# A nanobody against the aromatic loop of CheD

One phenylalanine stands out on this target: it sits on a surface loop, in the short run Met-Phe-Glu-Tyr-Phe, and is the last residue of that run. The target is the probable chemoreceptor glutamine deamidase CheD from Methanomicrobiales, and the binder is a nanobody. Nothing here is measured: the structures are computed, and each effect is inferred by comparing how well a structure prediction model rates the interfaces.

Target sequence: MADPVPPNGQTAMIGIGEYRVGSFPMMTIGLGSCIGLTLYDDSLKVGAMVHIMLPESAGREDRPGKYADTAIPLLLKELGAHGCKSRSLVAKMAGGACMFEYFGTNLNIGERNAEKVRALLKEHNIPLIKEDVGGKVGRSVTFHPASGGKVNVRRADGTTGVL

Starting nanobody: QVQLVESGGGSVQPGGSLRLSCVVSGYTVRYLLMGWFRQVPGKGLEWVSGILDLLGETYYADSVKGRFTISQDNAKNTVYLQMNSLKPEDTAMYYCAAYNPFIWTPDKNAYWGKGTQVTVSS

The predicted pose of the binder on its target:
Amino acid sequence: MADPVPPNGQTAMIGIGEYRVGSFPMMTIGLGSCIGLTLYDDSLKVGAMVHIMLPESAGREDRPGKYADTAIPLLLKELGAHGCKSRSLVAKMAGGACMFEYFGTNLNIGERNAEKVRALLKEHNIPLIKEDVGGKVGRSVTFHPASGGKVNVRRADGTTGVL
Amino acid sequence: QVQLVESGGGSVQPGGSLRLSCVVSGYTVRYLLMGWFRQVPGKGLEWVSGILDLLGETYYADSVKGRFTISQDNAKNTVYLQMNSLKPEDTAMYYCAAYNPFIWTPDKNAYWGKGTQVTVSS
Repeated sequence: MADPVPPNGQTAMIGIGEYRVGSFPMMTIGLGSCIGLTLYDDSLKVGAMVHIMLPESAGREDRPGKYADTAIPLLLKELGAHGCKSRSLVAKMAGGACMFEYFGTNLNIGERNAEKVRALLKEHNIPLIKEDVGGKVGRSVTFHPASGGKVNVRRADGTTGVL
Repeated sequence: QVQLVESGGGSVQPGGSLRLSCVVSGYTVRYLLMGWFRQVPGKGLEWVSGILDLLGETYYADSVKGRFTISQDNAKNTVYLQMNSLKPEDTAMYYCAAYNPFIWTPDKNAYWGKGTQVTVSS
């Protein structure tokens, strides 16, 4: 069974709760409170990207990639199938914005997502080496496994960064 | 187009009750952060209450806790605000608002109704 690979030179697009694993470029756009998470094996030049919407599945049985607590084990399993050992992985993440100051501090879904991802990465002994999280602006992210796992971030205010 | 239409406002004596409704068309309320805001003429908007049905969570400003209850009927795509023990300071134009917290888009982050007036006086 062959992994789906986009046509030559094309970037794989990743929507809510979706993920991809491979060495081709991967992109997710419009991150509000959602998190774009990458896991990367530099020795193999293989990585995974997922678009996480919520910190916990809380009994929901739909797409495991939507929830941090089900997405991270899923990526580890899929990376293992590509030959990646968990001890060789590093993580980067972006997103987790909150633009809705009006609803009080308890409704910071972005902060909840980022904290849960950090906790899960620690539990799995995966270093989180770079992040661009929080604030009040949306982000788009492009991940380049074949280029050393570089993660380009474009913010809605026009600023950019490299993780 | 997403549209929000409030109803249920009116005049009531202090200590009375009203129930506001917000009927939403053009999008399902389950995935939206739904909220109520209020405004006294000449003053800024004040957040009152919110609900995110996807998470089963409700939120209240301190000034209304214990007196107001927000709820949602997904089958009718309608959000409610039950207002009990009303006080003169609750007098305001009440607006329903909808917002998607998960995905950012450049064109619009929130939708607003036209409002319904609540007047509490003796």

Numbering is sequential along each chain. The distinctive phenylalanine is the target's Phe103. In the starting model, the binder's Leu33 (CDR1) and framework residues Phe37 and Trp47 lie against it. In CDR2, Leu54 and Leu55 meet the target's Leu54, and Glu57 forms a salt bridge with the target's Arg112. CDR3 runs along the target's Gly30 to Ser33 stretch, with backbone hydrogen bonds from Pro101, Phe102 and Trp104. Trp104 also covers the target's Met99, Gly138 and Ala156.

## Trial 1: V29I and L55I

Val29, in CDR1, has no lasting contact with the target. Leu55, in CDR2, rests on the target's Leu54 and Ile109. Introduced together, V29I and L55I are a predicted improvement for binding, and both are carried forward. Ile29 still has no steady contact, and Ile55 keeps Leu54 but gives up Ile109. The contacts therefore don't explain the gain, and nothing separates the two mutations.

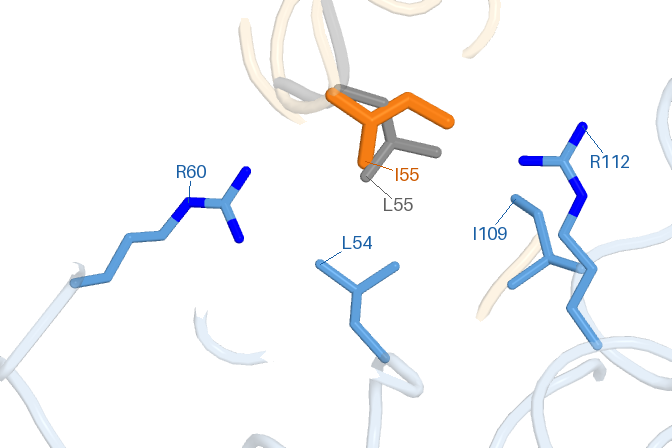
Close-up of L55I, with the old side chain in gray, the new one in orange and the target's Leu54, Arg60, Ile109 and Arg112 in blue. These views use one predicted model apiece and draw its polar contacts as dashes; the description keeps to bonds found in a majority of the models.

## Trial 2: L32F and A110E

Leu32, in CDR1, makes no steady contact. Ala110, late in CDR3, sits against the target's Phe100. The modeled complex suggests that L32F with A110E, versus the best design so far, does not noticeably change binding, so neither is kept. Phe32 finds no partner on the target, and Glu110 only grazes Phe100. With so little gained or lost at the surface, a flat result is unsurprising.

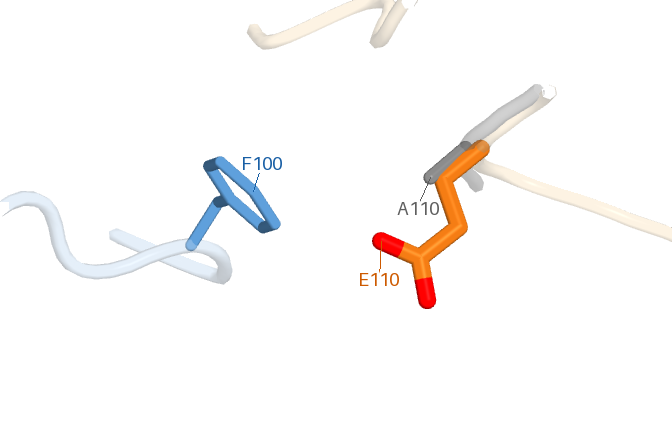
Close-up of A110E beside the target's Phe100.

## Trial 3: Y99L and A110E

Tyr99, in CDR3, uses its side chain to hydrogen-bond the backbone of the target's Met99, and it lies against Met99, Phe100 and Phe103. Ala110 again touches Phe100. Set against the best design so far, the Y99L and A110E variant has predicted binding that is indistinguishable, and the best design stays as it was. Leu99 keeps only Phe100, and Glu110 makes slight contact with Tyr102. Phe102 of the binder gains backbone hydrogen bonding with Cys34, which may offset what Tyr99 gave up.

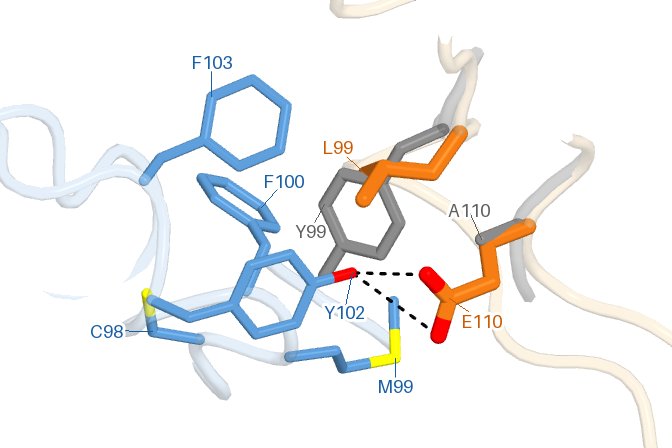
Close-up of Y99L and A110E with the target's Cys98, Met99, Phe100, Tyr102 and Phe103.

## Trial 4: Y59L and Y99R

Tyr59, in CDR2, rests on the target's Leu107, while Tyr99 has the Met99, Phe100 and Phe103 contacts just described. Introduced into this binder, Y59L with Y99R is a predicted setback for binding, and it is dropped. Leu59 still covers Leu107. Arg99 keeps the hydrogen bond to Met99's backbone but loses Phe103. Small new contacts appear elsewhere, from Leu33, Trp47 and Glu57, without rescuing the design. A likely contributor is the positive charge placed among nonpolar and aromatic side chains.

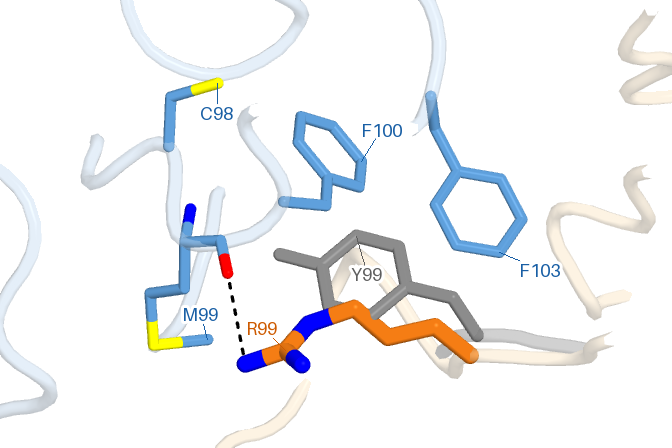
Close-up of Y99R with the target's Cys98, Met99, Phe100 and Phe103.

## Trial 5: I55L and Y99D

Ile55 sits on the target's Leu54, and Tyr99 is as before. The modeled complex suggests that I55L with Y99D, versus the best design so far, loosens binding to the target, so the best design is unchanged. Leu55 holds the same Leu54 contact. Asp99 still touches Phe100 and Phe103 but loses Met99 and the hydrogen bond to its backbone. A short, negatively charged side chain is probably a poor companion for two phenylalanines.

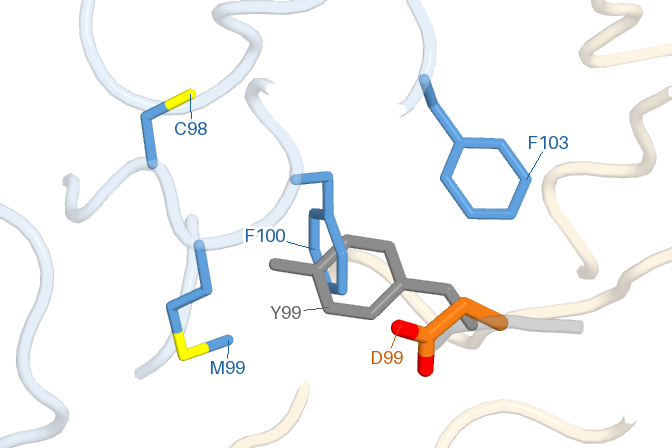
Close-up of Y99D with the target's Cys98, Met99, Phe100 and Phe103.

## Trial 6: P101F and F102W

These neighbors form the center of CDR3. Pro101 exchanges backbone hydrogen bonds with the target's Ser33 and rests on Ile109. Phe102 pairs through its backbone with Gly32 and Ser33 and reaches Cys34, Met53, Leu54 and Ile109. Against the best design so far, the P101F and F102W variant is predicted to be far inferior, and it is not kept. Phe101 even adds Ser33 and Phe100 to its contacts, while Trp102 loses only its backbone bond with Ser33. The contacts explain little of so large a drop; the added bulk may fit poorly.

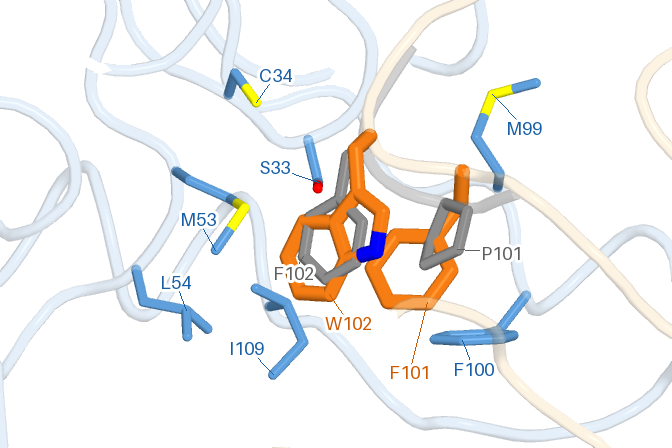
Close-up of P101F and F102W with the target's Ser33, Cys34, Met53, Leu54, Met99, Phe100 and Ile109.

## Trial 7: L33I and Y99L

Leu33 covers the target's Phe103 and Leu107, and Tyr99 still holds Met99, Phe100 and Phe103. Introduced into this binder, L33I with Y99L is a predicted setback for binding, and neither mutation is carried forward. Ile33 touches the same two residues as Leu33. Leu99 keeps both phenylalanines but loses Met99 and the hydrogen bond, and Trp47 gains Gly104. The lost hydrogen bond may matter, but Y99L came out neutral in another pairing, so the cause stays open.

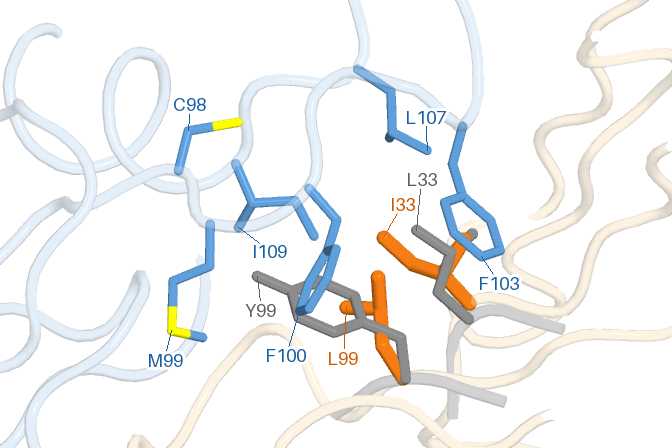
Close-up of L33I and Y99L with the target's Cys98, Met99, Phe100, Phe103, Leu107 and Ile109.

## Trial 8: Y99L and P101I

Tyr99 has the same contacts as before, and Pro101 has its backbone bonds with Ser33 and its contact with Ile109. The modeled complex suggests that Y99L with P101I, versus the best design so far, tightens binding to the target. Both mutations are carried forward. Leu99 lies on Phe100 and Phe103. Ile101 keeps every backbone bond and now reaches Phe100 as well as Ile109. Phe102 gains backbone bonding with Cys34 but leaves Ile109. The extra nonpolar contact at 101 is a plausible reason, though the pair is not separated.

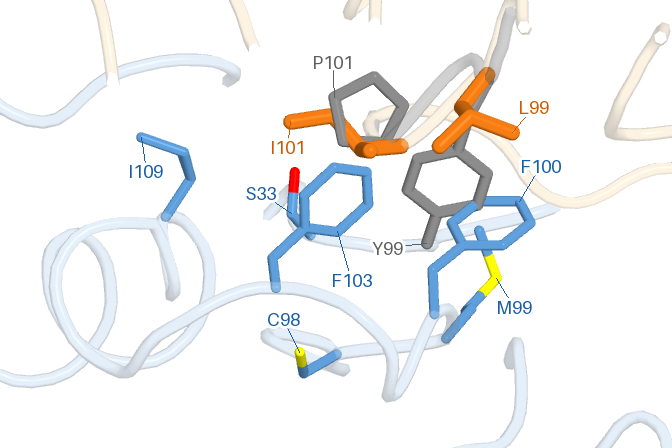
Close-up of Y99L and P101I with the target's Ser33, Cys98, Met99, Phe100, Phe103 and Ile109.

## Trial 9: L52N and L54I

Both residues are in CDR2. Leu52 rests on the target's Ile109. Leu54 lies against Met53 and Leu54, and its backbone hydrogen-bonds Arg60. Set against the best design so far, the L52N and L54I variant has predicted binding that is far inferior, and it is dropped. Asn52 makes no steady contact. Ile54 keeps Met53 and the Arg60 bond but loses Leu54. Ile101 also loses Ile109, and Phe102 loses Cys34. A polar side chain at 52 is likely out of place beside nonpolar Ile109.

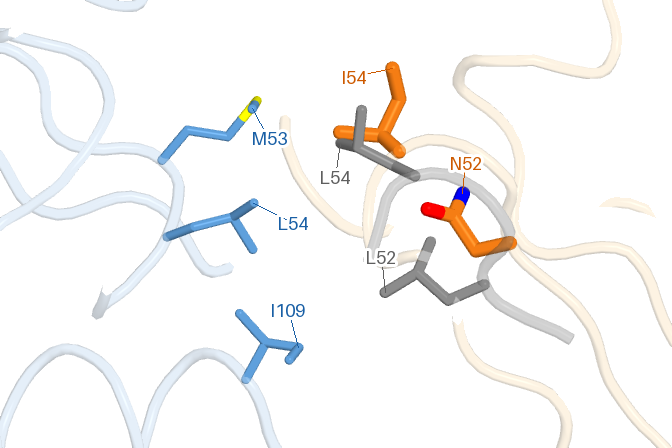
Close-up of L52N and L54I with the target's Met53, Leu54 and Ile109.

## Trial 10: E57D and F102H

Glu57 makes the salt bridge with the target's Arg112. Phe102 pairs through its backbone with Gly32, Ser33 and Cys34, and its ring meets Cys34, Met53 and Leu54. Introduced into this binder, E57D with F102H is a large predicted setback for binding, and the best design stays as it was. Asp57 retains the salt bridge. His102 keeps the backbone bonds and adds a hydrogen bond to Ser33, yet of its packing only Met53 remains. The more polar ring probably suits this nonpolar spot less well.

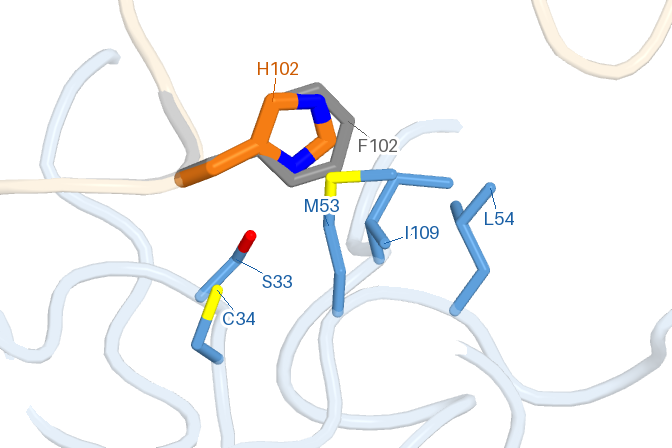
Close-up of F102H with the target's Ser33, Cys34, Met53, Leu54 and Ile109.

## Trial 11: G50P and A110E

Gly50, at the start of CDR2, has no steady contact, and Ala110 touches the target's Phe100. The modeled complex suggests that G50P with A110E, versus the best design so far, tightens binding to the target, and both are carried forward. Pro50 now covers Phe103 and Leu107. Glu110 stays on Phe100 and hydrogen-bonds Tyr102. Elsewhere, Tyr31 gains Met53 and a hydrogen bond to Lys66, and Trp112 gains Tyr102. The new nonpolar and polar contacts both fit the gain, but the share due to each mutation is unknown.

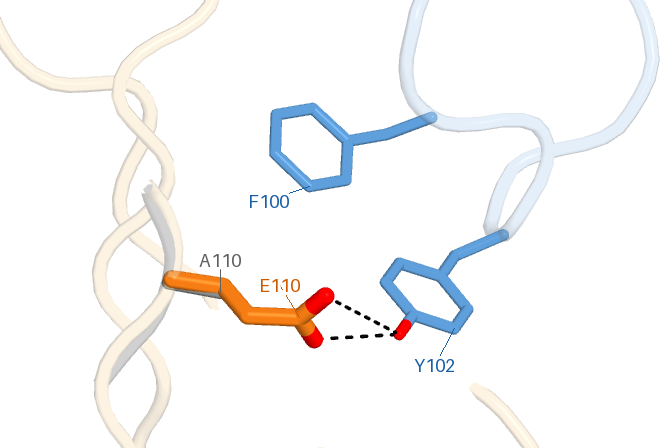
Close-up of A110E with the target's Phe100 and Tyr102.

## Trial 12: L99V and I101L

Leu99 now spans the target's Phe100, Tyr102 and Phe103. Ile101 has its backbone bonds with Ser33 and lies on Phe100 and Ile109. Against the best design so far, the L99V and I101L variant is predicted to be far inferior, and it is not kept. Val99 reaches only Phe100. Leu101 keeps the Ser33 bonds but loses Ile109, and Phe102 loses its backbone bonding with Cys34. The smaller side chain at 99 likely leaves part of the aromatic patch uncovered.

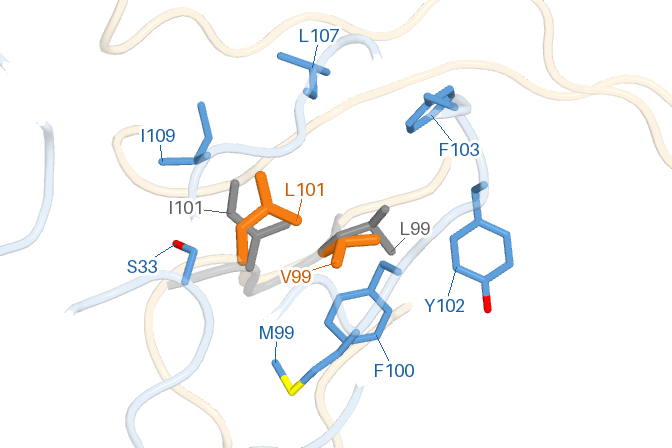
Close-up of L99V and I101L with the target's Ser33, Met99, Phe100, Tyr102, Phe103, Leu107 and Ile109.

## Trial 13: W104L and E110L

Trp104 pairs through its backbone with the target's Gly30 and spreads over Gly30, Met99, Gly138 and Ala156. Glu110 touches Phe100 and hydrogen-bonds Tyr102. Introduced into this binder, W104L with E110L is a large predicted setback for binding, and it is dropped. Leu104 keeps the backbone pairing, but its side chain meets only Gly32. Leu110 keeps Phe100 without the hydrogen bond. Phe37 also leaves Tyr102 and Phe103, and the Glu57 salt bridge disappears. Leucine is probably too small to replace the broad tryptophan.

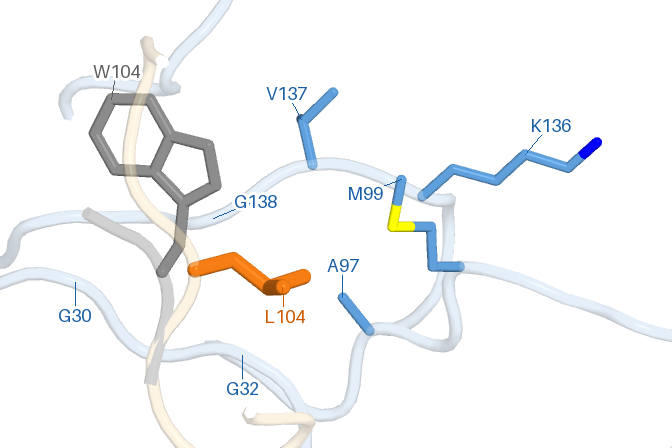
Close-up of W104L with the target's Gly30, Gly32, Ala97, Met99, Lys136, Val137 and Gly138.

## Trial 14: I55W and L99Y

Ile55 rests on the target's Leu54, and Leu99 covers Phe100, Tyr102 and Phe103. The modeled complex suggests that I55W with L99Y, versus the best design so far, greatly loosens binding, so neither is kept. Trp55 touches far more: Leu54, Pro55, Leu107, Ile109 and Arg112. Tyr99 loses Phe103, as does Trp47, while Leu54 of the binder leaves the target's Leu54 and Phe102 loses its bonding with Cys34. The large tryptophan may gain its contacts at its neighbors' expense.

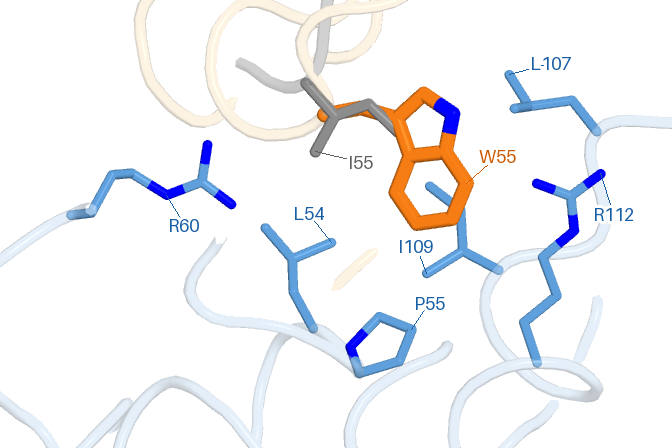
Close-up of I55W with the target's Leu54, Pro55, Arg60, Leu107, Ile109 and Arg112.

## Trial 15: L33F and I103Y

Leu33 lies on the target's Phe103 and Leu107, and Ile103, in CDR3, on Ile16 and Gly30. Set against the best design so far, the L33F and I103Y variant has predicted binding that is far inferior, and the best design is unchanged. Phe33 keeps both contacts. Tyr103 keeps its own and adds Ile29 and His51. Contacts made by Tyr31, Tyr59 and Leu99 are lost elsewhere. Extra bulk may disturb the fit, but the contacts alone don't account for the size of the drop.

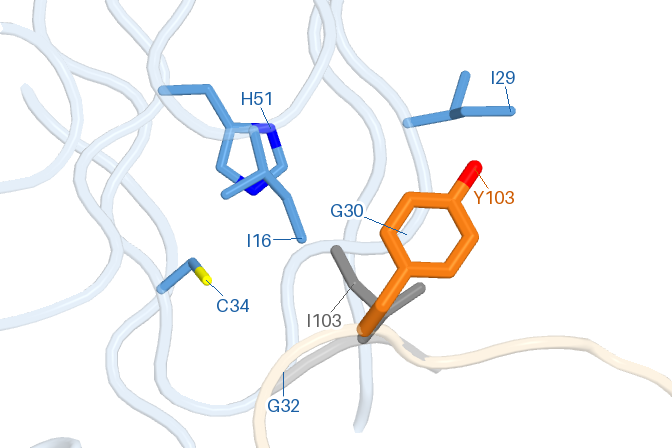
Close-up of I103Y with the target's Ile16, Ile29, Gly30, Gly32, Cys34 and His51.

## Trial 16: L33A and F102N

Leu33 has the same two partners, and Phe102 its backbone bonds and its contacts with Cys34, Met53 and Leu54. Introduced into this binder, L33A with F102N is a large predicted setback for binding, and it is not carried forward. Ala33 only brushes Phe103. Asn102 keeps the backbone bonds and adds hydrogen bonds to Ser33 and to Met53's backbone, but loses Leu54. Lost nonpolar surface at both positions likely outweighs the added polar contacts.

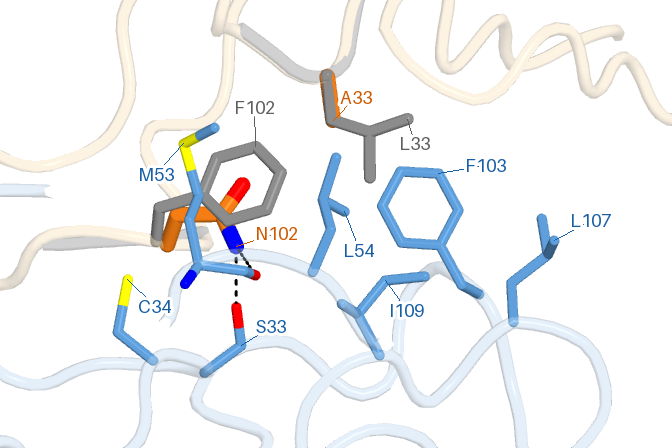
Close-up of L33A and F102N with the target's Ser33, Cys34, Met53, Leu54, Phe103, Leu107 and Ile109.

## Trial 17: L52Q and I101F

Leu52 rests on the target's Leu107 and Ile109, and Ile101 on Phe100 and Ile109, with its backbone bonded to Ser33. The modeled complex suggests that L52Q with I101F, versus the best design so far, greatly loosens binding, and both are dropped. Gln52 has no steady contact. Phe101 keeps the Ser33 bonds but trades Phe100 for Leu107. Both Leu54 and Ile55 of the binder leave the target's Leu54. Polar glutamine probably cannot replace leucine's nonpolar contacts.

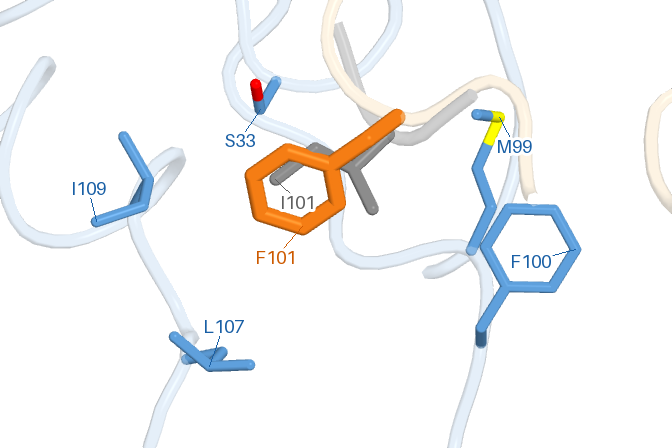
Close-up of I101F with the target's Ser33, Met99, Phe100, Leu107 and Ile109.

## Trial 18: L54A and I101V

Leu54 lies on the target's Met53 and Leu54 and bonds Arg60 through its backbone, while Ile101 is as before. Against the best design so far, the L54A and I101V variant is predicted to be inferior, and it is not kept. Ala54 hardly meets Leu54 or Arg60, and the backbone bond is gone. Val101 keeps the Ser33 bonds and Phe100 but loses Ile109. Both side chains are smaller, which likely leaves nonpolar surface uncovered.

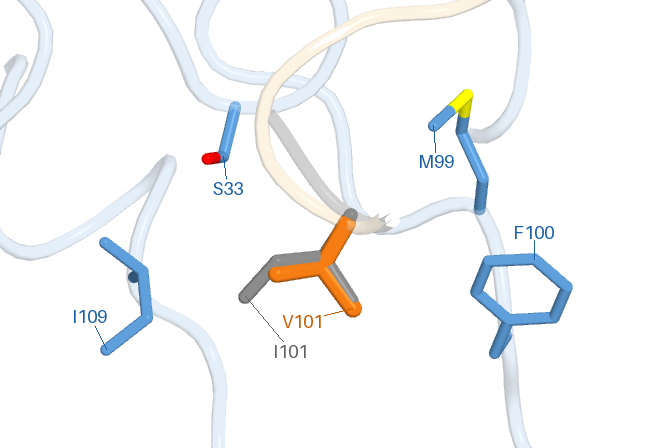
Close-up of I101V with the target's Ser33, Met99, Phe100 and Ile109.

## The best design overall

The best design is the one from trial 11, carrying V29I, G50P, L55I, Y99L, P101I and A110E. Its binding is predicted to be far better than the starting nanobody's, and its modeled interface is confident.

Final nanobody: QVQLVESGGGSVQPGGSLRLSCVVSGYTIRYLLMGWFRQVPGKGLEWVSPILDLIGETYYADSVKGRFTISQDNAKNTVYLQMNSLKPEDTAMYYCAALNIFIWTPDKNEYWGKGTQVTVSS

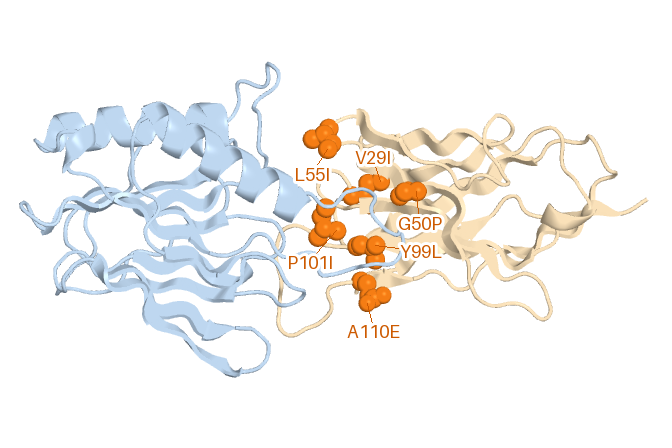
The whole final complex, with the target in pale blue, the binder in pale orange and the side chains that differ from the start as orange spheres.

## What this target wants from a binder

The predictions favor a nonpolar binder surface with a few well-placed polar contacts. Around the target's Phe100, Tyr102 and Phe103, they favor leucine at 99. Arginine and aspartate there accompany losses, as do valine and a return to tyrosine in the later design, though always alongside a second mutation. Leucine at 33 is the safest choice, since isoleucine, phenylalanine and alanine all appear in weaker pairs.

At the center of CDR3, phenylalanine at 102 is favored over tryptophan, histidine and asparagine, and added hydrogen bonds do not make up for its loss. Isoleucine at 101 belongs to a winning pair, while leucine, phenylalanine and valine belong to losing ones, even though the backbone bonds to Ser33 persist throughout. Tryptophan at 104 and isoleucine at 103 are best left alone on present evidence.

In CDR2, leucine at 52 and 54 suits the target's Ile109, Met53 and Leu54, and polar replacements at 52 are best avoided. Isoleucine at 55 is favored over a bulky tryptophan. An acidic residue at 57 keeps the salt bridge with Arg112, but its value is never tested alone. Proline at 50 and glutamate at 110 look useful together; glutamate was neutral in two earlier pairs, so its benefit may depend on its surroundings.

Above all, more contacts do not guarantee a better prediction: several larger side chains touch more of the target in designs that fare far worse.